User: The target is an FHA domain-containing protein from Actinomycetes.

Target sequence: MGDVTPEFAGSEIFRSDRYFKVWQYTVGHRRLILRSSRDRPPDTRIEIYFANVDLMLLRPSYDGLVIRRADDEECRQVGLDHGVEVEPGSLFLLGGGLRSFVVSAPPQWQEDEGEMNDPSWFGPLPGTR

Starting minibinder: LKLKDNDDGTLEITTNKGTIIKIFLEGIKRVEIDKSDPDAVKIRLIYDDPRDPDNEIEFIFDADDLR

The two are predicted to dock like this:
Amino acid sequence: MGDVTPEFAGSEIFRSDRYFKVWQYTVGHRRLILRSSRDRPPDTRIEIYFANVDLMLLRPSYDGLVIRRADDEECRQVGLDHGVEVEPGSLFLLGGGLRSFVVSAPPQWQEDEGEMNDPSWFGPLPGTR
Amino acid sequence: LKLKDNDDGTLEITTNKGTIIKIFLEGIKRVEIDKSDPDAVKIRLIYDDPRDPDNEIEFIFDADDLR
């Protein structure tokens, strides 16, 4: 079971070579799930869950994913670039520096044997199947 | 709910709760807006990546986000 541990700012908290896509976001609950594709013989499903999302800059998909907690200077820079306040410790970079990120509670992740259409391990989101 | 096409190549969605969603449109073939559910608006981004059998991303805005 993957878990986010408290770390110094700038530390890597998750790494996978899998292909991830934005699986679902529900605005009313401010929750985002990234889910791995099950397109190769390797085979588990990986889900990454972000809660309390205030700001995000996303690609539709990621070929390999490294999540890093941003340091205070990166938080300040994102705040300036996007015209919002970003609390220290709340910025999570998705690779490519400040060009992809989520401002949220610390992410959680789970690897399971779910199939493509199975419900999320983190439970149903409003409007999901 | 506000939609804006930014100069940096992102689609920006601002909710009535203040969340800002920016998504790079590189690789996106089209954007669909589905209002068939009276309690929700769904925005789908359609792309063509052979690694993804569904080729879409869906954002769901409930009734509170629409007012």
């Amino acid at each position: 079971m993957g878990d986010v541990t408290p770390e110094f700012a700038g530390s890597e908290i998750f790494r996978s070579d899998r292909y991830f896509k934005v699986w679902q976001y529900t605005v009313g609950h401010r929750r985002l799930i990234l889910r791995s594709s099950r397109d190769r013989p390797p085979d588990t499903r990986i889900e990454i869950y972000f809660a309390n999302v205030d700001l995000m800059l996303l690609r539709p998909s990621y070929d390999g994913l490294v999540i890093r907690r941003a340091d205070d200077e990166e938080c300040r820079q994102v705040g300036l670039d996007h015209g919002v306040e970003v609390e220290p410790g709340s910025l999570f970079l998705l690779g490519g520096g400040l060009r992809s990120f989520v401002v949220s509670a610390p992410p959680q992740w789970q690897e399971d044997e779910g199939e493509m259409n199975d419900p999320s391990w983190f439970g149903p989101l409003p409007g999901t199947r | 709910l506000k939609l804006k096409d930014n100069d940096d190549g992102t689609l920006e969605i601002t909710t009535n709760k203040g969340t800002i969603i920016k998504i790079f449109l590189e690789g996106i073939k089209r954007v669909e807006i589905d209002k068939s559910d009276p309690d929700a608006v769904k925005i789908r981004l359609i792309y063509d990546d052979p690694r993804d059998p569904d080729n879409e991303i869906e954002f769901i805005f409930d009734a509170d986000d629409l007012r």

Model: All structures and binding effects here are computed, not measured.

User: What do the binder mutations Ile21→Trp and Glu56→Val do? Ile21 rests against target Tyr25 and Met56, while Glu56 grazes target Lys21.

Model: The mutant ranks worse, so the starting design remains the baseline. Trp21 adds a hydrogen bond to target Tyr25 and reaches Val27, but binder Thr19 and Ile20 lose their bonds to the target backbone. The bulky ring may pry the paired strands apart.

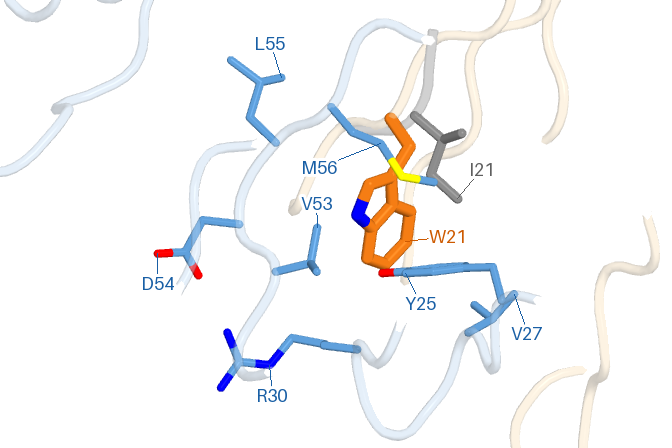
Ile21→Trp near target Tyr25, Val27 and Met56, with the old side chain gray, the new one orange and target residues blue. Here and below, any dashes link polar atoms that lie close in one sampled model; the text counts only contacts that most of the models share.

User: And Ile23→Asp with Arg51→Asp? Ile23 touches target Leu58; Arg51 contacts target Tyr19 and forms a salt bridge with Asp63.

Model: The calculation strongly disfavors them and finds no reliable pose. Placing a charge against the target's hydrophobic Leu58 is a plausible cause.

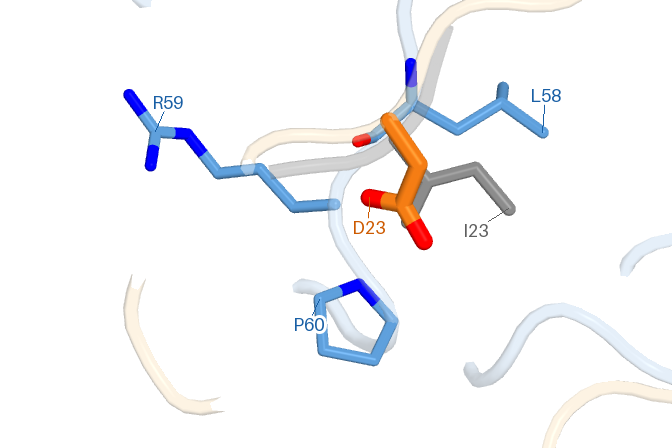
Ile23→Asp beside target Leu58, Arg59 and Pro60.

User: What about Lys22→Phe, Ile28→Pro, Asp54→Phe and Glu58→Met? Lys22 pairs with the backbone of target Met56 and Leu58 and hydrogen-bonds to His82. Ile28 touches target Pro60; the other two make marginal contact.

Model: This set is predicted to be very damaging. No dependable complex emerges, so the cause is uncertain, though phenylalanine cannot replace lysine's side-chain hydrogen bond.

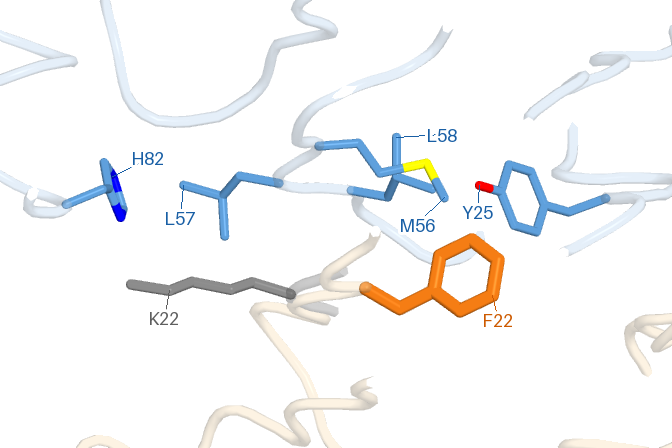
Lys22→Phe near target Met56, Leu57 and His82.

User: How do Thr19→Val, Arg51→Met, Ile57→His and Phe59→Met fare? On the target, the old residues respectively meet Val53 and Asp54, Tyr19 and Asp63, Val22 and Pro60, and Tyr25.

Model: The modelled interface deteriorates. The binder shifts, Val19 cannot hydrogen-bond as threonine does, and Met51 loses the salt bridge. His57 bonds to target Lys21, leaving Val22 and Pro60 to binder Met59. Several losses probably add up.

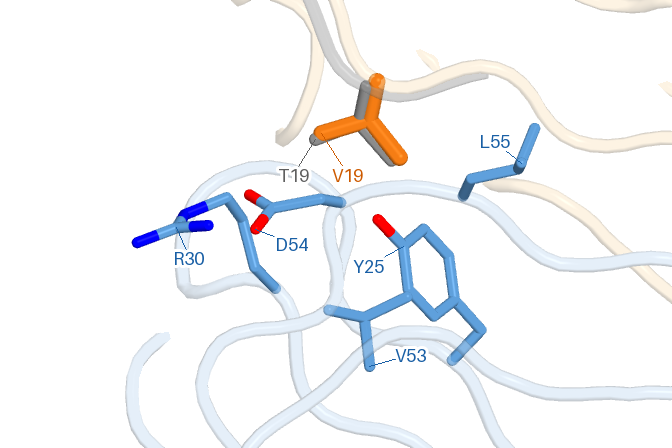
Thr19→Val near target Arg30, Val53 and Asp54.

User: Consider Thr19→Ile, Ile21→Leu, Ile60→Val and Asp62→Ser. Thr19 bonds to target Val53, and Ile21 touches target Tyr25 and Met56. Ile60 contacts target Gln24 and pairs with Tyr25 and Val27; Asp62 skims target Gly28.

Model: Together they are predicted to impair binding. Leu21 keeps its partners and Val60 its backbone bonds, but the hydrogen bonds to target Val53 and Asp54 disappear. Removing threonine's hydroxyl may loosen that end of the strand.

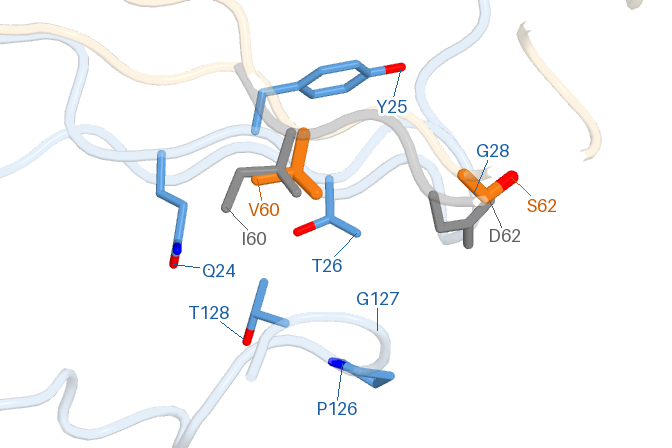
Ile60→Val and Asp62→Ser near target Gln24, Tyr25 and Gly28.

User: What of Asp49→Asn and Asp65→Glu? Asp49 hydrogen-bonds to target Tyr19; Asp65 touches target Val27 and bonds to the Gly28 backbone.

Model: This mutant ranks better and becomes the baseline. Asn49 keeps its bond, Glu65 has no lasting contact, and binder Lys17 now bonds to target Gly28. Removing a negative charge near target Asp63 might help, but neither mutation is tested alone.

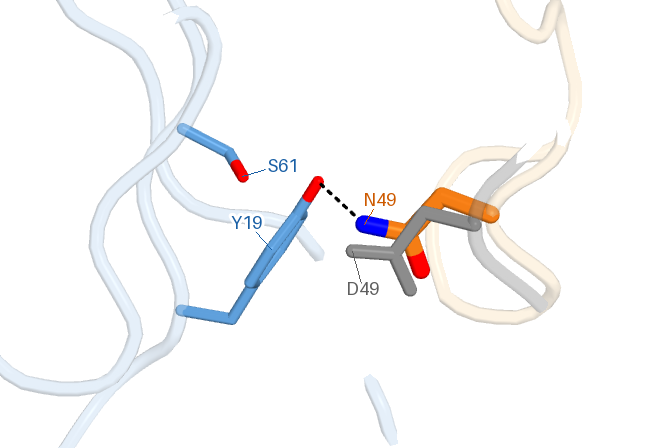
Asp49→Asn beside target Tyr19 and Ser61.

User: And Ile20→Tyr with Phe59→Trp? Ile20 pairs with target Asp54 and Met56 and lies against Leu55; Phe59 now touches target Leu58.

Model: Predicted binding is severely impaired, and the binder cannot be placed with confidence. Both side chains grow, so they may crowd the strand pairing.

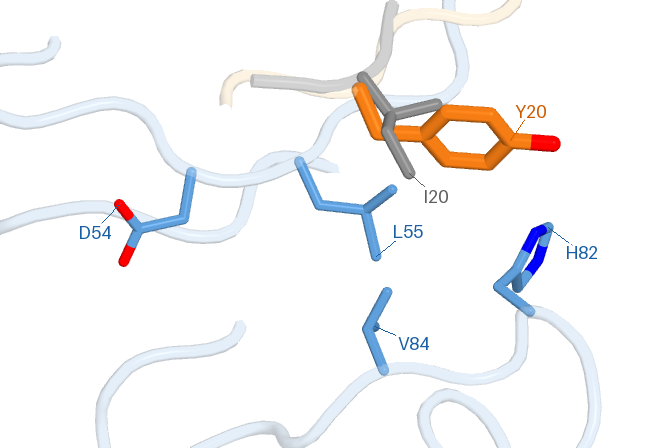
Ile20→Tyr near target Leu55, His82 and Val84.

User: What happens with Phe24→Lys, Asp52→Lys, Phe59→Asp and Phe61→Asn? Phe24 touches target Leu57 and pairs with Leu58, which binder Phe59 also contacts. Asp52 forms a salt bridge with target Lys21; Phe61 has no stable partner.

Model: The mutant ranks far worse, with no trustworthy pose. The new lysines may repel target Arg59 and Lys21, while Asp59 puts a charge at a hydrophobic contact.

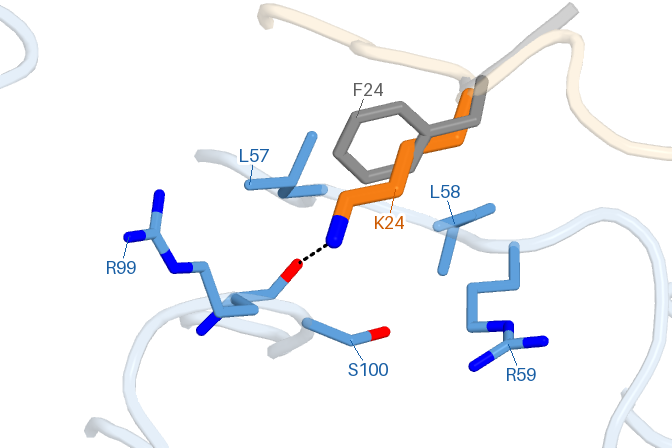
Phe24→Lys near target Leu57, Arg59 and Arg99.

User: How about Asn49→Tyr and Phe61→Leu? Asn49 hydrogen-bonds to target Tyr19, and Phe61 is still unengaged.

Model: The calculation disfavors the pair. Tyr49 lies against target Tyr19 and Ser61 without that bond, and Leu61 reaches target Val27. The added packing apparently fails to offset the losses, which include binder Ile28's contact with target Pro60.

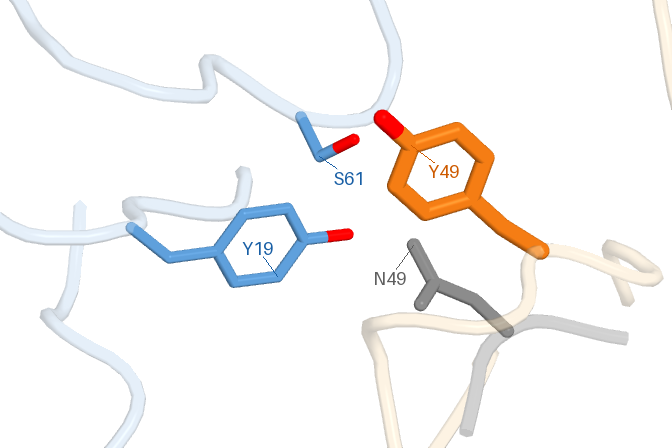
Asn49→Tyr beside target Tyr19 and Ser61.

User: What do Lys17→Asn, Phe24→Asp, Asp39→Ser and Ala63→Gly do? Lys17 bonds to target Gly28, and Phe24 meets target Leu57 and Leu58. The others lack persistent contacts.

Model: The modelled interface improves, and all four enter the baseline. In a shifted pose, Asn17 touches target Arg30, while Asp24 keeps the backbone bond to target Leu58 and gains a salt bridge with Arg59. An acid plausibly suits this basic patch, though its share of the gain is unknown.

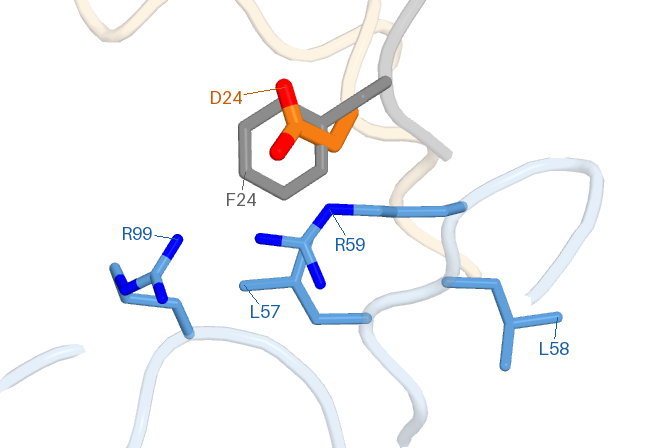
Phe24→Asp near target Leu58, Arg59 and Arg99.

User: And Glu56→Gln with Phe61→Met? Glu56's backbone bonds to target Lys21; Phe61 now rests on target Val27.

Model: They are predicted to be highly damaging. Both contacts persist, although binder Asp64 leaves target Val27. Losing a charge near the lysine might matter, but the contacts do not explain so large a drop.

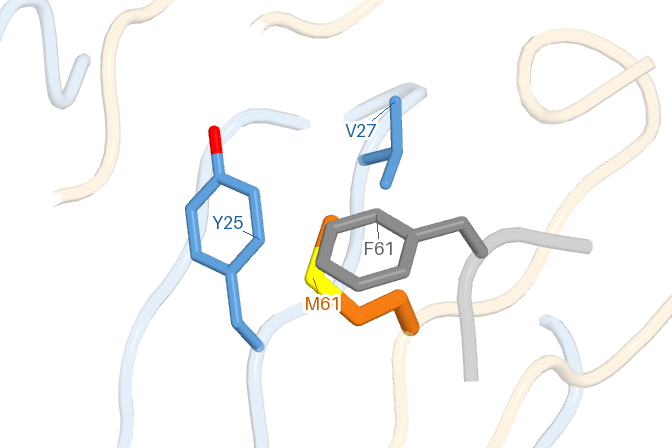
Phe61→Met beside target Tyr25 and Val27.

User: What about Ile21→Tyr and Tyr47→Val? Ile21 sits against target Tyr25 and Met56, and Tyr47 against target Pro60.

Model: This mutant ranks much worse. Tyr21 gains a hydrogen bond to target Tyr25, but bonds to the target backbone at Val53 and Asp54 break, and Val47 hardly reaches the proline. As with tryptophan, a large ring at binder position 21 seems to disturb the strand pairing.

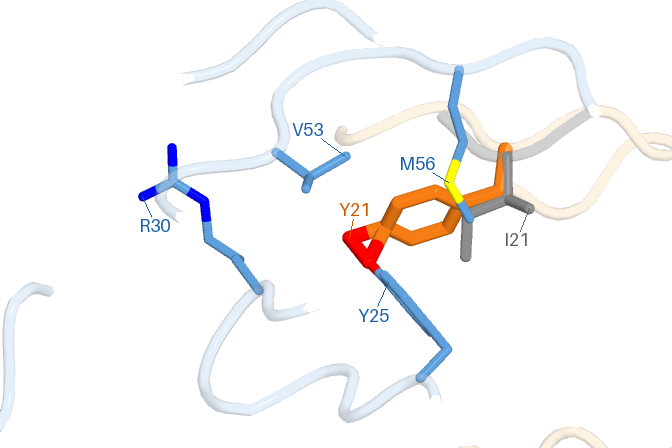
Ile21→Tyr among target Tyr25, Val53 and Met56.

User: How do Ile28→Val and Glu56→Arg fare? Ile28 touches target Pro60, and Glu56 bonds through its backbone to target Lys21.

Model: They are predicted to impair binding. The shorter Val28 only brushes the proline, while Arg56 keeps the backbone bond. Looser packing or repulsion from the lysine could be responsible.

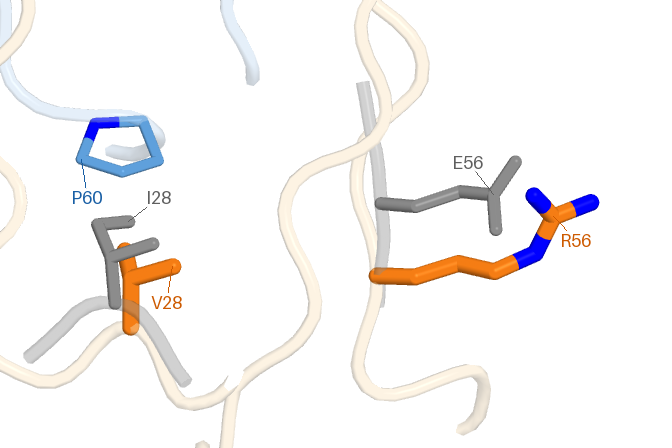
Glu56→Arg and Ile28→Val, with target Pro60.

User: Consider Asp24→Leu and Asp52→Ala. These acids form salt bridges with target Arg59 and Lys21, respectively, and Asp52 also bonds to target Tyr19.

Model: The modelled interface deteriorates sharply. Leu24 keeps its backbone bond and touches target Leu57, while Ala52 makes little contact. Losing both salt bridges may be the cost, even though binder Asp54 picks up target Lys21.

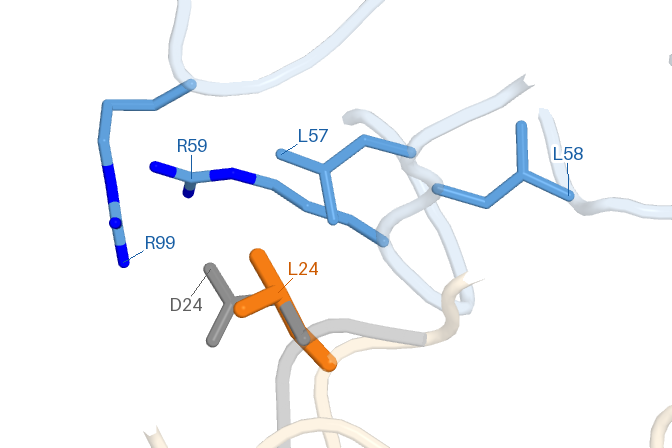
Asp24→Leu near target Leu57, Leu58 and Arg59.

User: What of Asp52→Phe with Ile57→Val? Asp52 engages target Tyr19 and Lys21; Ile57 covers target Val22 and Pro60.

Model: The pair is heavily disfavored by the calculation. Phe52 lies against target Tyr19 and Asp39 without the polar bonds, and Val57 retains only the proline contact. Either loss could contribute.

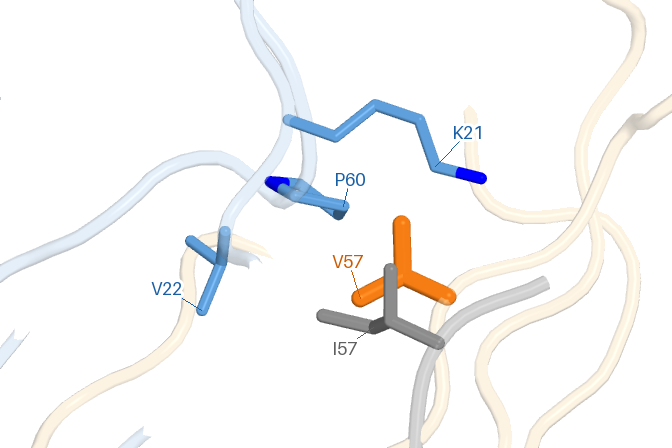
Ile57→Val near target Lys21, Val22 and Pro60.

User: And Tyr47→Phe, Asn49→Asp, Arg51→Asp and Asp52→Gly? Tyr47 touches target Pro60. The others surround target Tyr19, also reaching Asp63, Asp17, Asp39 and Lys21.

Model: These are predicted to be tolerated, ranking about level with the baseline, which stays. Phe47 keeps its contact, while the other three largely disengage. New packing by binder Ile23 and Leu45 on target Pro60, and binder Pro53 on target Tyr19, may compensate. The loop's polar contacts, including Asp52's, thus appear replaceable in some settings.

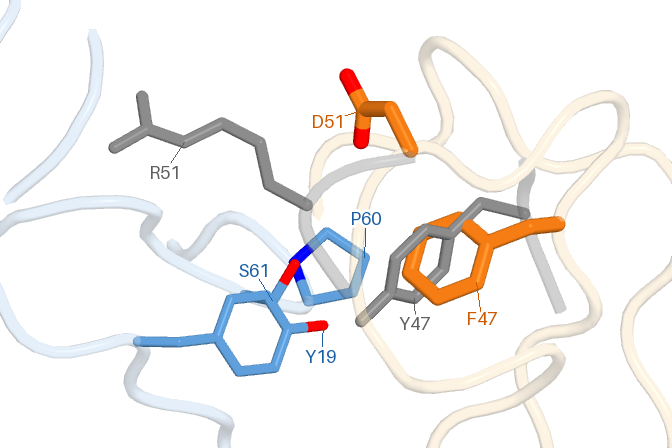
Arg51→Asp and Tyr47→Phe with target Tyr19, Pro60 and Ser61, the old binder overlaid on the new pose.

User: What happens with Ile21→Thr, Ile28→Val, Arg51→Asn and Phe61→Leu? On the target, the first touches Tyr25 and Met56, the second Pro60, the third Asp17, Tyr19 and Asp39, and the fourth Val27.

Model: The mutant ranks worse. As the binder shifts, Thr21 keeps only target Met56, Val28 and Asn51 make little or no contact, and Leu61 moves to target Tyr25. The smaller side chains probably fill the interface less well.

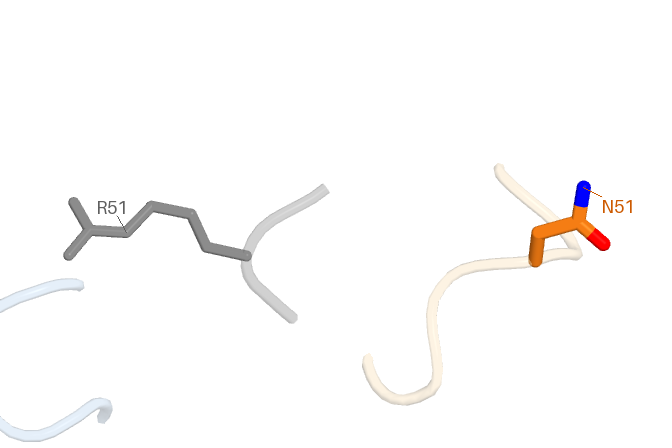
Arg51→Asn, with the old binder overlaid on the new pose and no target residue near enough to draw.

User: How about Leu3→Ile and Tyr47→Phe? Leu3 has no consistent target contact, and Tyr47 rests on target Pro60.

Model: They are predicted to be advantageous and join the baseline. Ile3 stays unengaged, while Phe47 touches both target Pro60 and Ser61. The ring may settle better without its hydroxyl, though an indirect effect of Ile3 is also possible.

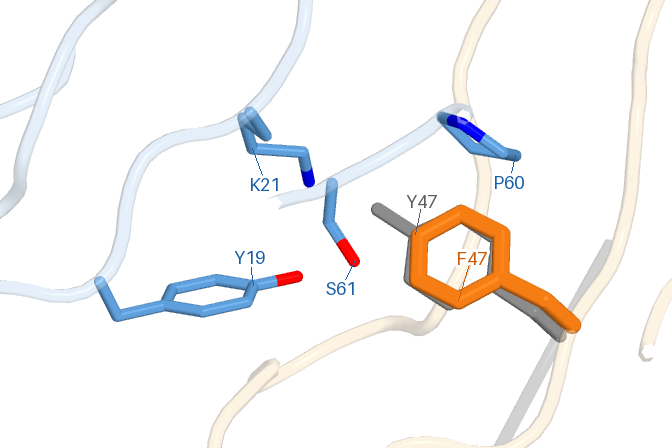
Tyr47→Phe near target Tyr19, Pro60 and Ser61.

User: Which design is best overall?

Model: That baseline, which ranks far better than the start. It carries Leu3→Ile, Lys17→Asn, Phe24→Asp, Asp39→Ser, Tyr47→Phe, Asp49→Asn, Ala63→Gly and Asp65→Glu.

Final sequence: LKIKDNDDGTLEITTNNGTIIKIDLEGIKRVEIDKSDPSAVKIRLIFDNPRDPDNEIEFIFDGDELR

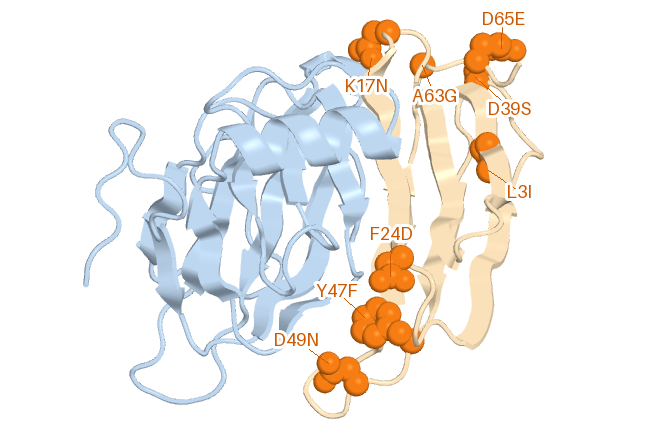
The final complex, with the target pale blue, the binder pale orange and side chains that differ from the start as orange spheres.

User: What does this target want from a binder?

Model: The predictions favor a strand whose residues 20, 22 and 24 pair with the backbone of target Asp54, Met56 and Leu58. Along that binder strand, they prefer threonine's hydroxyl at 19, isoleucines at 20, 21 and 23, lysine at 22 and aspartate at 24, although its salt bridge with target Arg59 is absent from the final model.

They also favor hydrophobic cover: binder Ile28, Phe47 and Ile57 around target Pro60, and binder Phe59 and Phe61 over target Val22, Tyr25 and Val27. Acids at binder positions 52, 54 and 56 seem to suit target Lys21, while the loop beside target Tyr19 allows some variation.

The calculations discourage large rings at binder positions 20 to 22, charges at hydrophobic contacts, smaller side chains around target Pro60, and positive residues facing target Lys21 or Arg59. Since every mutant combines mutations, each single-position preference remains an inference.